A nanobody against a DUF2147 domain protein, one mutation at a time

What does this binder see when it meets its target? It sees a patch of mixed character: the edge of some strands, the loops beside them, and a short helical stretch near the beginning of the chain. Some of the patch is greasy, some is charged, and much of it offers exposed backbone. The target is a DUF2147 domain-containing protein from Alphaproteobacteria, and the binder is a nanobody, a single antibody domain that reaches out with three loops. Residues in both proteins are counted straight along the chains shown here, not by an antibody numbering scheme.

The target's sequence: MTASAAATDVFGVWATKDGTGHVEIAPCGQSACGTVIWGEPGSGAPTDEKNPDPALRSRQIIGLRILGNFTRSPSGWVNGRIYDPKSGNTYRSEMAAQANGALHVKGCIAPMLCRTEVWRRVR

The starting binder's sequence: QVQLQESGGGLVQPGGSLRLSCAASGTDLSRNPNGWYRQAPGKERELVASINTLGNTNYAESVEGRFTISRDNVKNTLYLQMNSLKPEDTAMYYCRDFGTGSWGQGTQVTVSS

The predicted pose of the binder on its target:
């Protein structure tokens, strides 16, 4: 028998919506944390140059934590944060593994103003 | 068939050390996050330490500075070095591969004078 979606939950390696990045999600304390482990050559800058804090702009995108501070709930992982290095924005986030094997990653710029992206499992 | 086999548990006095091993077959530990959990009697299973594919580690606050997770990708084996052991570290310890969701059978650690 193969592992079910419940057995792996959100953990593992995911391709972002446009396929240009891979994010690895692993447990961190009672939370889940996502780290960029690959970026398609030419799809963006190799450094965090859009960060609003100039002191952080030289850090590498590969190895950067972009998902964190989630609380586990029956419906998924809630009240977290996602950082988008292409824009420099941080959003309130939720994520939940789906029965079809996809990961729904929701980001909210304001209360009631949210988008959901669909990420696909790489491994 | 994924198999995770823990070893290295035992009885130690407070302040002692143990090294736990988790040998894996049927999965490549280097391709996904891995972790050690523990479950003490009457308590829920809790994450103790995790390591991701880049080698980044994370620890429960109660073990930080005393425990070290590592992985040998050649031997396909996950380790937990446990130093300065305390009675509250007494638990069944399990390894987990997050790529498959698989658990080992567990190894008992007992810290008692």
């Amino acid at each position: 028998m193969t592992a079910s979606a419940a057995a792996t939950d959100v953990f593992g390696v995911w391709a972002t919506k446009d396929g240009t990045g891979h994010v690895e999600i692993a447990p961190c304390g009672q939370s889940a944390c996502g780290t960029v482990i690959w970026g398609e050559p030419g799809s963006g800058a190799p450094t965090d140059e859009k960060n609003p804090d100039p002191a952080l702009r030289s850090r590498q995108i590969i190895g950067l934590r972009i998902l964190g501070n989630f609380t586990r709930s029956p419906s998924g992982w809630v009240n977290g944060r996602i950082y988008d290095p292409k824009s420099g924005n941080t959003y309130r986030s939720e994520m939940a593994a789906q029965a079809n094997g996809a990961l729904h990653v929701k980001g909210c710029i304001a209360p009631m103003l949210c988008r959901t992206e669909v990420w696909r499992r790489v491994r | 068939q994924v198999q995770l086999q823990e070893s290295g548990g035992g009885l130690v006095q407070p302040g002692g050390s143990l090294r736990l091993s988790c040998a894996a077959s049927g999965t490549d530990l280097s391709r996904n996050p891995n972790g050690w959990y523990r479950q003490a009697p009457g308590k829920e299973r809790e994450l103790v330490a995790s390591i991701n594919t880049l080698g980044n580690t994370n620890y429960a606050e109660s073990v930080e500075g005393r425990f070290t997770i590592s992985r040998d990708n050649v031997k396909n084996t996950l380790y937990l070095q446990m130093n300065s052991l305390k009675p509250e570290d007494t638990a069944m310890y399990y390894c987990r591969d997050f790529g498959t969701g698989s658990w080992g059978q567990g190894t008992q650690v007992t810290v008692s004078s």

Now we can name the patch. On the target, Gly12, Val13 and the run from Glu24 to Cys28 lie in strands, as do Arg121 and Arg123 near the chain's end. Phe11, Gly29 and Gln30 sit in loops, while Ala5, Thr8 and Asp9 are helical. So there are two positive arginines, a negative Glu24 and Asp9, and greasy surface at Phe11, Ala26 and Pro27.

How does the starting binder meet it? Its first loop places Arg31 against target Arg123 and Pro33 against Glu24 and Ala26. Its second loop hydrogen-bonds to Glu24 through Asn52 and Thr53, and its third loop lays Phe98 on Phe11 and Pro27. Every structure and every outcome here is computed, judged by a model rather than measured at the bench. Each variant is compared with the current lead, which at first is the starting design.

Is the variant with arginine in place of Leu54 and glutamate in place of Thr100 a weaker or stronger partner for the target? Weaker, it appears, and by a large predicted margin. Leu54, in the binder's second loop, packs on target Ile37; Thr100, in the third loop, only just reaches Ala3, Ala7 and Thr8. The model no longer settles on a reliable arrangement for the variant, so its new contacts can't be read. A likely reason is that a charged arginine is a poor substitute for a greasy leucine beside isoleucine, but the two mutations came together and either may be at fault. The lead stays as it was.

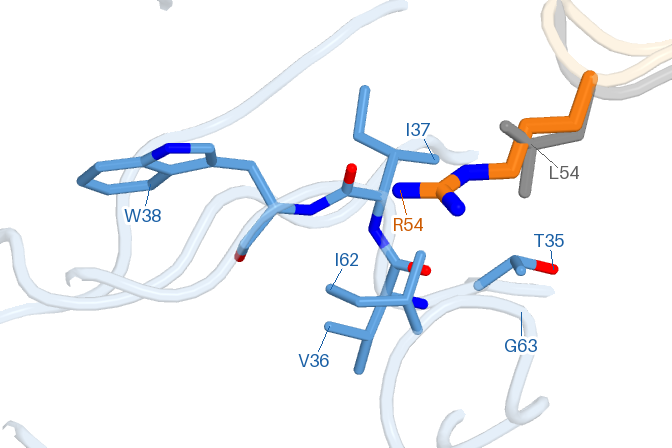
Arginine in place of Leu54, laid onto the earlier design's pose, with the old side chain in gray, the new one in orange and target residues Ile37, Trp38 and their neighbors in blue. Here and below, any dashes link polar atoms that lie close in one sampled model; the text counts only contacts that most of the models share.

Would you be able to tell me whether aspartate in place of Asn58, together with serine in place of Gly101, damages the interface between this binder and the target? It likely doesn't: predicted binding is about the same. Asn58 packs on target Cys28 from the second loop. Aspartate keeps that packing, and its side chain adds a hydrogen bond to the backbone of Gly29. Gly101, which sits loosely near Ala7 and Thr8, becomes a serine with no steady contact. The pose also shifts, so that Pro33 gains Gly12 and Ser50 packs on Pro27, while Arg96 loses its hydrogen bond to the backbone of Ala7. Perhaps the gains and losses cancel. Neither mutation is carried forward.

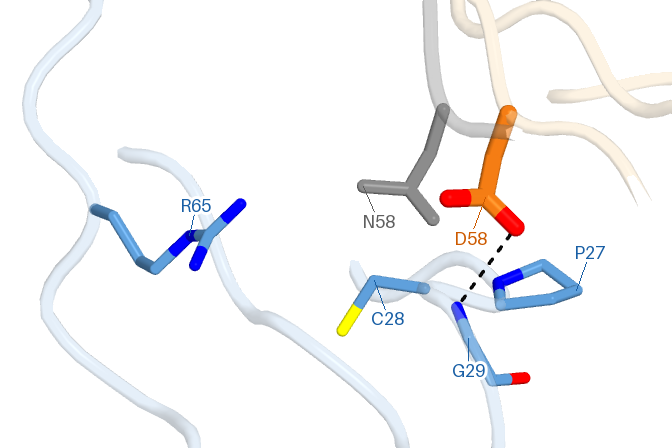
Aspartate in place of Asn58, near target residues Pro27, Cys28 and Gly29.

Would asparagine in place of Arg31 and proline in place of Arg96 hurt the binder's grip on the target? Yes, the prediction is that they would weaken it severely. Arg31 uses its backbone to hydrogen-bond to target Arg123 and also packs there, though two positive charges sit close together. Arg96, in the third loop, sends its side chain to the backbone of Ala7. No trustworthy pose emerges for the variant. One plausible cost is that proline's side chain has no polar group with which to replace arginine's hydrogen bond. Still, the pair was tested as a pair, so we can't yet judge asparagine at position 31. The starting design remains the lead.

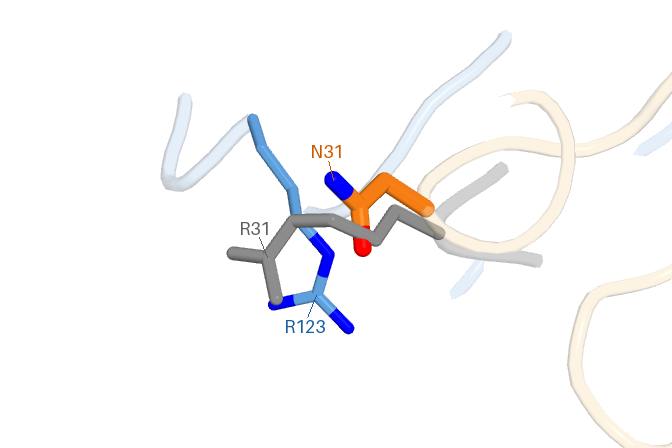
Asparagine in place of Arg31, beside target Arg123.

How does aspartate in place of Arg31, with tyrosine in place of Asn52, look for binding? Poor; binding is predicted to deteriorate, plainly though not as drastically as in the previous variant. You might have expected a negative residue to please target Arg123, and perhaps it does, but the model gives no dependable pose in which to check. Asn52, in the second loop, hydrogen-bonds to Glu24 and packs on it. Tyrosine is much bulkier, and may not fit where asparagine did. That is only an inference, and the two mutations can't be separated. Both are dropped.

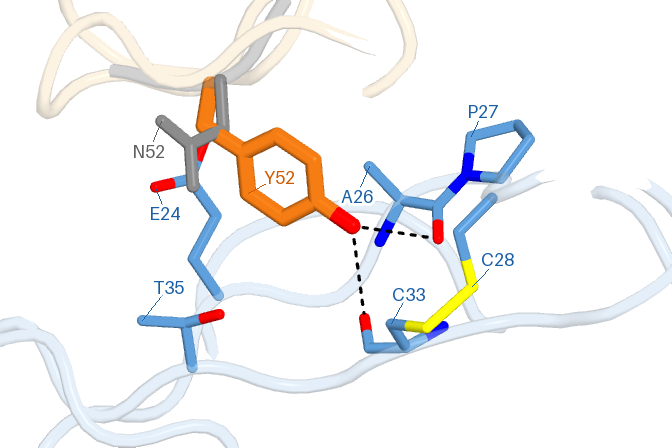
Tyrosine in place of Asn52, near target residues Glu24, Ala26 and Pro27.

If tyrosine were put in place of Gly99, would you call the result a stronger or weaker binder? Weaker, and by a wide margin in the model's estimate. Here a single mutation is made, so it alone carries the blame. Gly99 sits in the third loop, just within reach of target Thr8, and has no side chain at all. Tyrosine brings a large ring to that tight spot, and the confident pose is lost. The likely problem is bulk. The lead is unchanged.

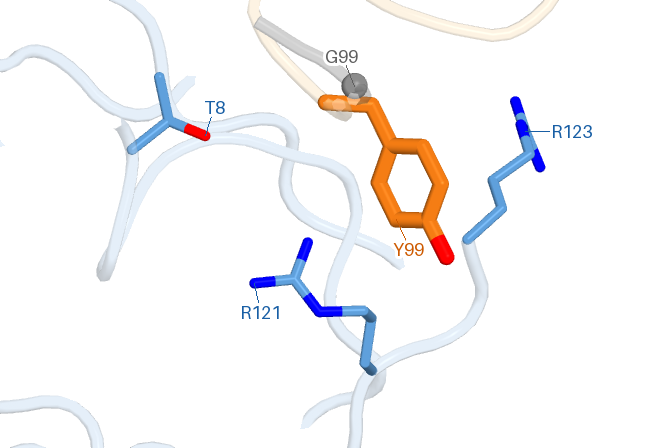
Tyrosine in place of Gly99, near target residues Thr8, Arg121 and Arg123.

Is the variant with lysine in place of Asn32 and serine in place of Thr53 a weaker or stronger partner? Stronger, it appears from the prediction, and it becomes the current lead. Asn32, in the first loop, has only loose contact with Gly12, Val13, Glu24 and Arg123; lysine packs on Arg123. At position 53, serine keeps both of threonine's hydrogen bonds to Glu24, one from the backbone and one from the side chain, but gives up its packing there. The pose shifts as well: Pro33 gains Gly12, while Ser50 and Arg96 lose their bonds to the backbones of Pro27 and Ala7. This mixed account doesn't explain the gain, nor does it say which mutation earned it. Both are carried forward.

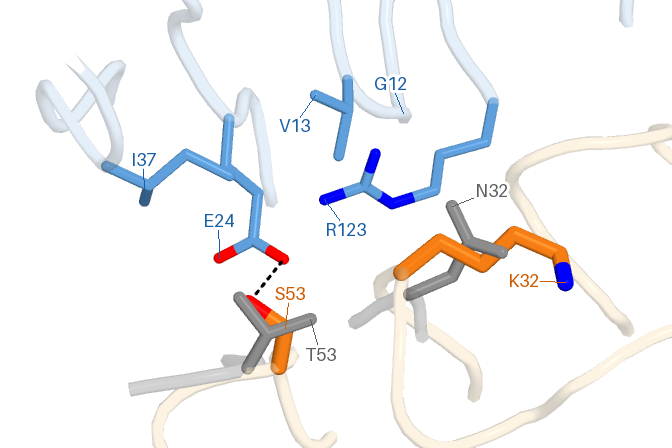
Serine in place of Thr53 and lysine in place of Asn32, near target residues Glu24 and Arg123.

Would you be able to tell me whether valine in place of Ser53, with glycine in place of Thr100, damages the new interface? Yes, binding likely suffers, and heavily. Valine keeps the backbone hydrogen bond to target Glu24 and packs on that residue, but the side-chain hydrogen bond is gone. Position 100 has no steady contact with the target before or after. The contacts therefore point toward position 53, where a nonpolar side chain can't replace serine's hydrogen bond to a charged glutamate. Glycine's share remains untested, and the lead keeps its serine and threonine.

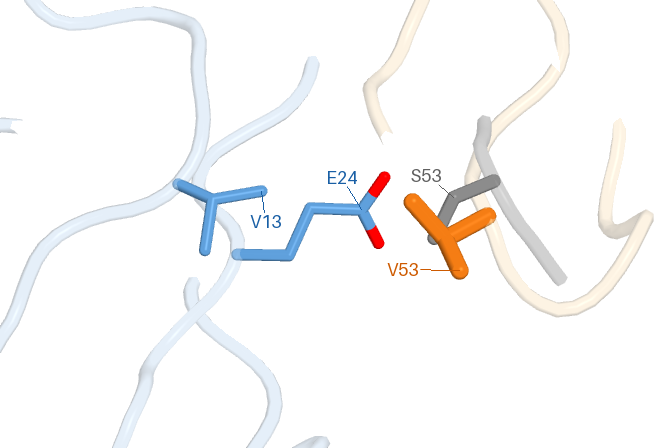
Valine in place of Ser53, near target residues Val13 and Glu24.

Would histidine in place of Gly99 hurt the binder's grip? Yes, it would weaken binding badly, according to the model. In the current lead, Gly99 makes a backbone hydrogen bond to target Arg121. With histidine there, no pose can be relied upon, so we can't say what becomes of that bond. Histidine is smaller than tyrosine and more polar, yet it meets the same fate, which again suggests that this spot has little room for a side chain. Glycine stays.

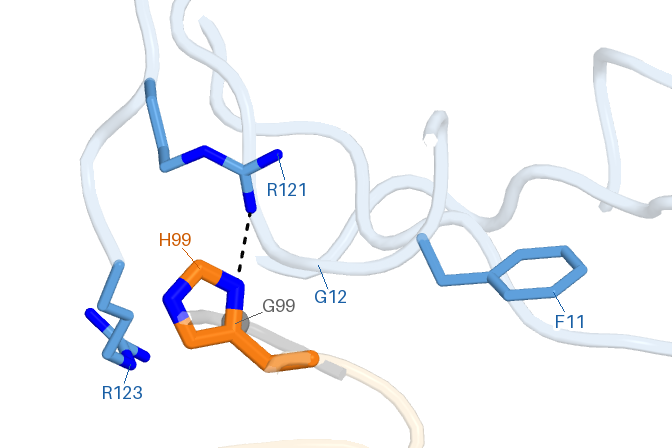
Histidine in place of Gly99, near target residues Phe11, Gly12, Arg121 and Arg123.

So how does asparagine in place of Gly99 look for binding, being smaller still? Poor; binding is predicted to deteriorate by a large amount. This time the pose is readable. The asparagine side chain hydrogen-bonds to the backbone of target Arg123 and packs on that residue, while the glycine's backbone bond to Arg121 disappears. Notice the lesson: new contacts don't guarantee a better interface. Even a modest side chain probably costs more here than its contacts repay. The lead is unchanged.

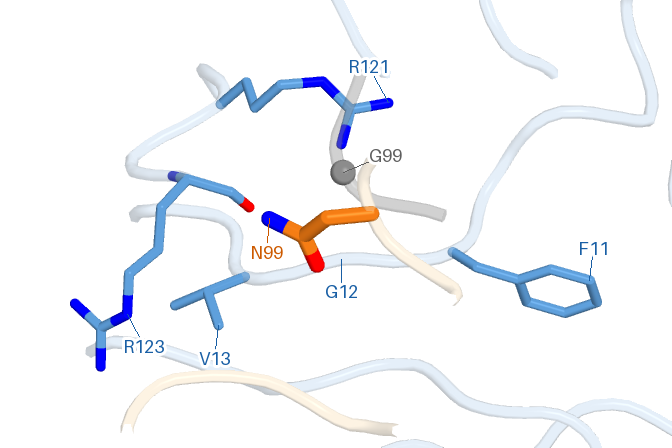
Asparagine in place of Gly99, near target residues Arg121 and Arg123.

If tyrosine replaced Pro33 and aspartate replaced Asn52, would you call the result a stronger or weaker binder? Weaker, by a large predicted margin. Pro33 is a compact first-loop residue packed on target Gly12, Glu24 and Ala26. Asn52 hydrogen-bonds to Glu24. The variant has no dependable pose, but aspartate would bring a negative charge toward a negative glutamate, and repulsion is a reasonable suspicion. Tyrosine's extra bulk may matter too, and nothing here separates the two. Both are set aside.

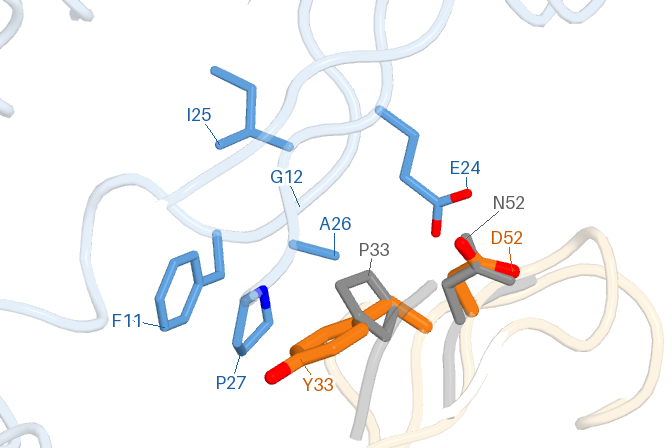
Tyrosine in place of Pro33 and aspartate in place of Asn52, near target residues Gly12, Glu24 and Ala26.

Is the variant with asparagine in place of Arg31 and serine in place of Asn56 a weaker or stronger partner? Stronger, it appears in the computed comparison, and it takes over as the current lead. Asparagine preserves both the backbone hydrogen bond to target Arg123 and the packing on it, while removing a positive charge that sat close to another. Relief of that repulsion is a sensible inference. Position 56, in the second loop, has no steady contact either way, though its mutation can't be ruled out as a contributor. Some contacts are lost elsewhere: Asn52's hydrogen bond to Glu24 and Leu54's packing on Ile37. Both mutations join the lysine and serine already carried.

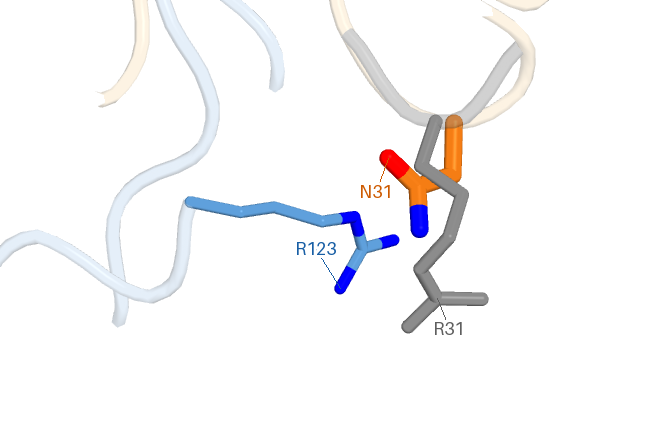
Asparagine in place of Arg31, beside target Arg123.

Would you be able to tell me whether asparagine in place of Ser53, with glutamine in place of Arg96, damages the interface? Yes, binding likely suffers, and greatly. In the lead, Ser53 holds Glu24 with its two hydrogen bonds, and Arg96 hydrogen-bonds to target Thr8 and forms a salt bridge with Asp9. The variant's pose is too uncertain to read. Glutamine is polar but uncharged, so it can't keep the salt bridge, which may be part of the loss. How much belongs to position 53 is unknown. The lead stands.

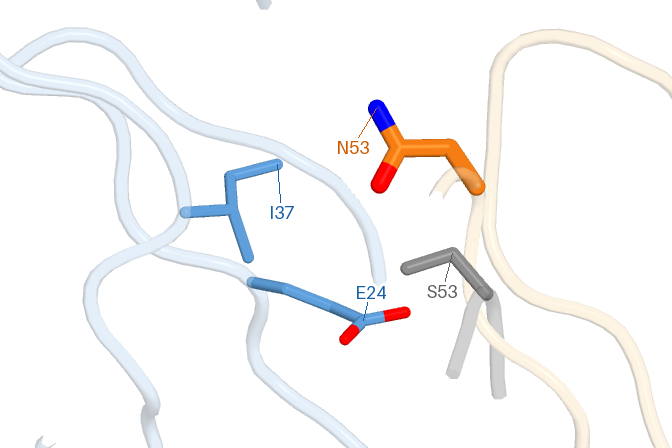
Asparagine in place of Ser53, near target residues Glu24 and Ile37.

Would threonine in place of Ser53 hurt the binder's grip? This simply restores the starting residue, on its own. Yes, it would weaken binding, by a plain margin in the prediction. Both hydrogen bonds to target Glu24 survive, and threonine even adds packing on it. The contact list, then, doesn't explain the loss; slight crowding from the extra methyl group is one possibility. What we do learn is that, in this lead, serine is favored over threonine. Serine stays.

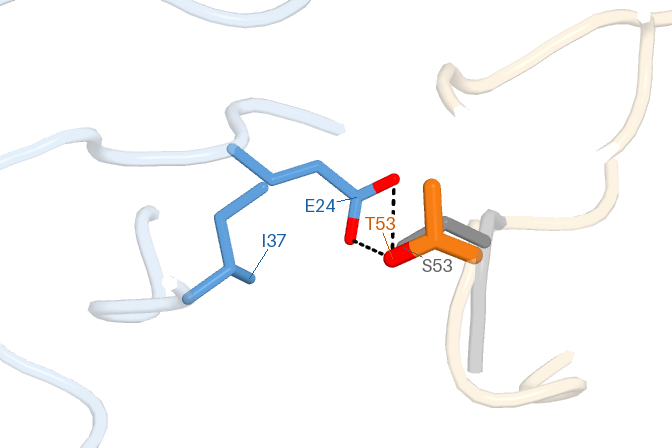
Threonine in place of Ser53, near target residues Glu24 and Ile37.

How does tryptophan in place of Phe98 look for binding? Promising: binding is predicted to improve, and this variant becomes the current lead. Position 98 is in the third loop, where phenylalanine packs on target Phe11 and its backbone hydrogen-bonds to Arg121. Tryptophan keeps both contacts. Its larger aromatic surface probably suits Phe11, and since it is the only mutation, the gain is its own. Around it, Asn31 gains a side-chain hydrogen bond to Arg123, while Asn52's packing on Glu24, Arg96's bond to Thr8 and Gly99's backbone bond to Arg121 are lost. Tryptophan is carried forward.

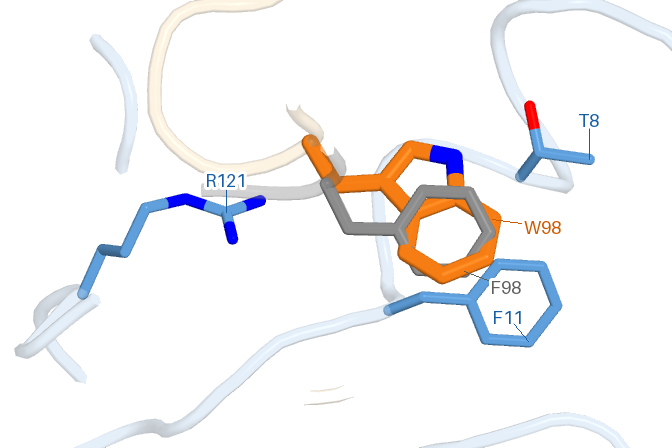
Tryptophan in place of Phe98, near target residues Thr8, Phe11 and Arg121.

If serine replaced Lys32 and tyrosine replaced Asn52, would you call the result a stronger or weaker binder? Weaker, with a large predicted loss. Lys32 packs on target Arg123, and serine is much shorter, so it may not cover the same surface. Asn52 now has only loose contact with Glu24 and Ala26, yet tyrosine is again part of a losing pair at this position. No reliable pose is available to divide the blame. Lysine and asparagine remain.

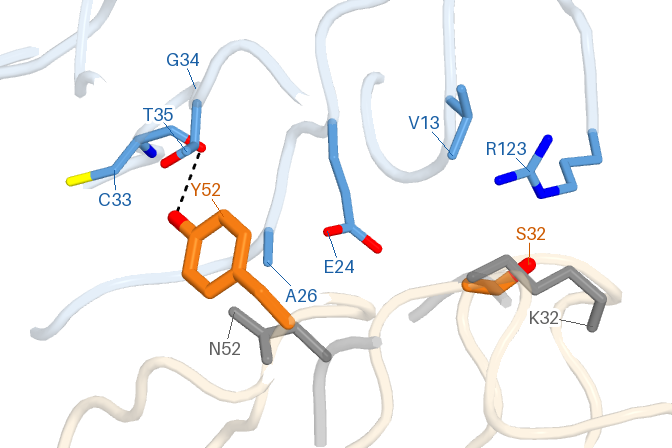
Tyrosine in place of Asn52 and serine in place of Lys32, near target residues Glu24, Ala26 and Arg123.

Is the variant with asparagine in place of Asp28 and serine in place of Thr100 a weaker or stronger partner? Apparently neither; the model sees about the same binding. Asp28, in the first loop, and Thr100, in the third, have no steady contact with the target, and their replacements have none either. It is natural, then, that little changes. The lead is kept without them.

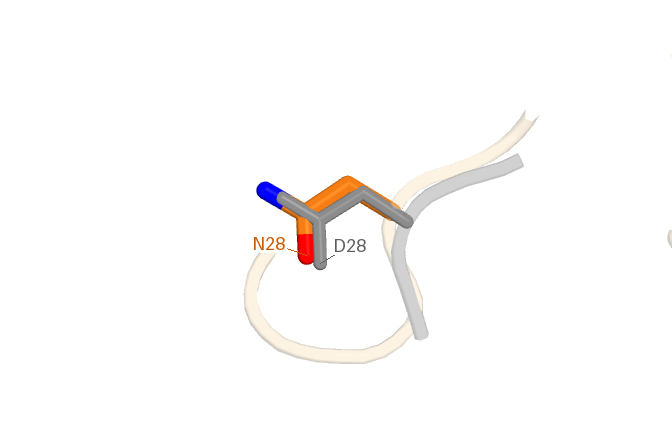
Asparagine in place of Asp28, with no target residue close enough to be drawn.

Would you be able to tell me whether asparagine in place of Asp28, now with serine in place of Asn52, damages the interface? It likely doesn't, as predicted binding roughly holds. Position 28 still touches nothing steadily. At position 52, asparagine's loose contact with target Glu24 and Ala26 becomes serine's loose contact with Glu24 alone. With so little at stake there in this pose, a small polar replacement seems to be tolerated. Neither mutation is adopted.

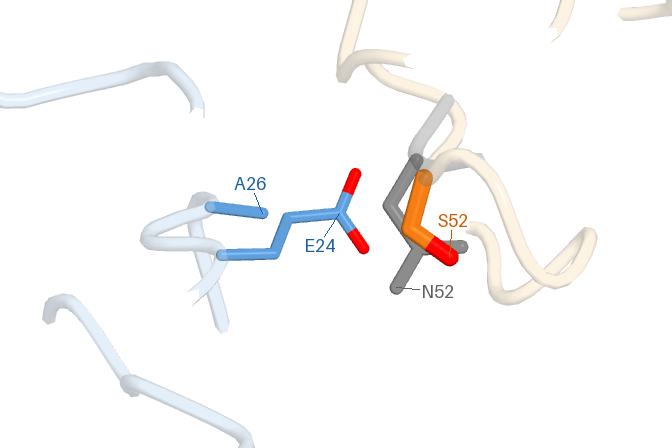
Serine in place of Asn52, near target residues Glu24 and Ala26.

Would tyrosine in place of Ser53 and phenylalanine in place of Asn58 hurt the binder's grip? Yes, they would weaken it greatly, by the model's reckoning. Tyrosine keeps the backbone hydrogen bond to target Glu24 and packs on Ile37, but serine's side-chain bond is lost. Phenylalanine packs on Pro27 and Gly29, but asparagine's side-chain bond to the backbone of Gly29 is lost too. Asn52 regains its contacts with Glu24, while Asn31 loses its side-chain bond to Arg123 and Pro33 its packing on Phe11 and Ala26. Trading polar groups for large rings is the likely trouble, though we can't say which ring does more harm. The lead is unchanged.

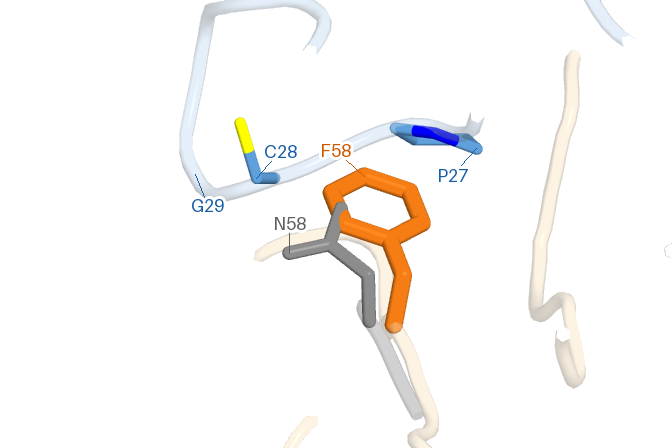
Phenylalanine in place of Asn58, near target residues Pro27, Cys28 and Gly29.

How does isoleucine in place of Asn31 look for binding? Poor; binding is predicted to deteriorate sharply, and this mutation stands alone. Isoleucine keeps the backbone hydrogen bond to target Arg123 and still packs on it, but it can't make asparagine's side-chain hydrogen bond. Pro33 also loses its packing on Phe11 and Ala26. A nonpolar side chain is probably a poor match for a charged arginine. Asparagine stays.

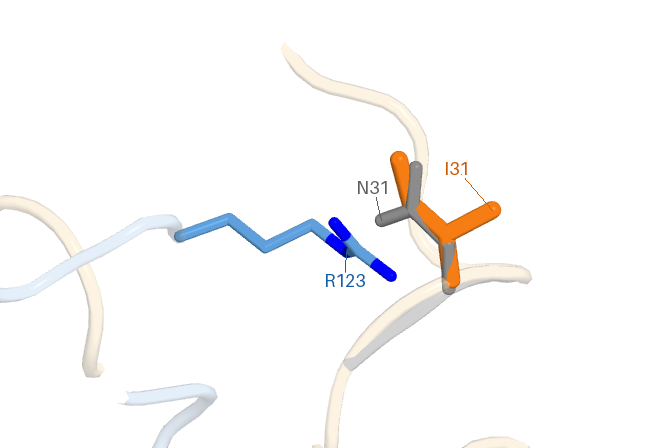
Isoleucine in place of Asn31, beside target Arg123.

Where does that leave us? The best design overall is the lead that came from the tryptophan mutation. It differs from the start by asparagine for Arg31, lysine for Asn32, serine for Thr53, serine for Asn56 and tryptophan for Phe98, and it is predicted to bind far better than the starting design. The model is confident of its interface, but whether it truly binds is unknown.

The final binder's sequence: QVQLQESGGGLVQPGGSLRLSCAASGTDLSNKPNGWYRQAPGKERELVASINSLGSTNYAESVEGRFTISRDNVKNTLYLQMNSLKPEDTAMYYCRDWGTGSWGQGTQVTVSS

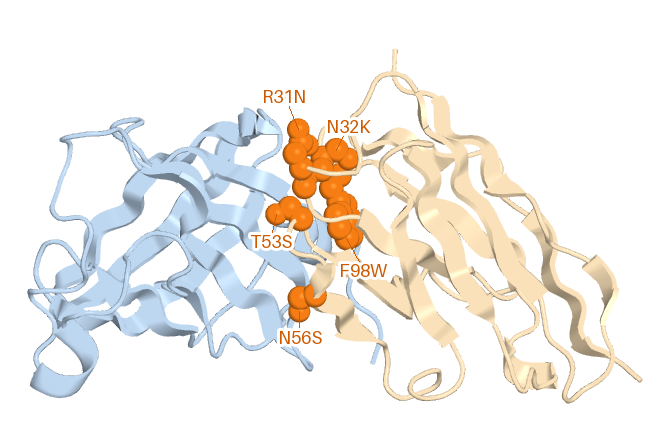
The whole final complex, with the target in pale blue, the binder in pale orange and the side chains that differ from the start as orange spheres.

What, then, does this target want from a binder? Beside its Arg123, the predictions favor a small, polar, uncharged residue at position 31: asparagine rather than isoleucine, and probably rather than arginine, though that swap came with another. Lysine at 32 packs on the same arginine and belongs to the best design, but its own contribution was never isolated. Pro33 fits snugly among Phe11, Gly12, Glu24 and Ala26, and the one replacement tried, in a pair, fared badly.

Toward Glu24, the predictions favor serine at position 53, small and able to hydrogen-bond. Threonine alone is worse, and valine, asparagine and tyrosine all appear in losing pairs. At 52, serine seems tolerated, while tyrosine and aspartate appear only in losing company. At 58, a polar residue that can reach the backbone of Gly29 looks sensible: aspartate held steady in its pair, and phenylalanine did not.

In the third loop, a broad aromatic at 98 suits Phe11, with tryptophan favored over phenylalanine. Glycine at 99 should be left alone, since tyrosine, histidine and asparagine each cost a great deal by themselves. Arg96 is worth keeping for its salt bridge with Asp9, although its replacements were tested only in pairs. Above all, avoid bulk where the fit is tight and greasy side chains where a hydrogen bond is needed, and don't judge a mutation merely by how many contacts it adds.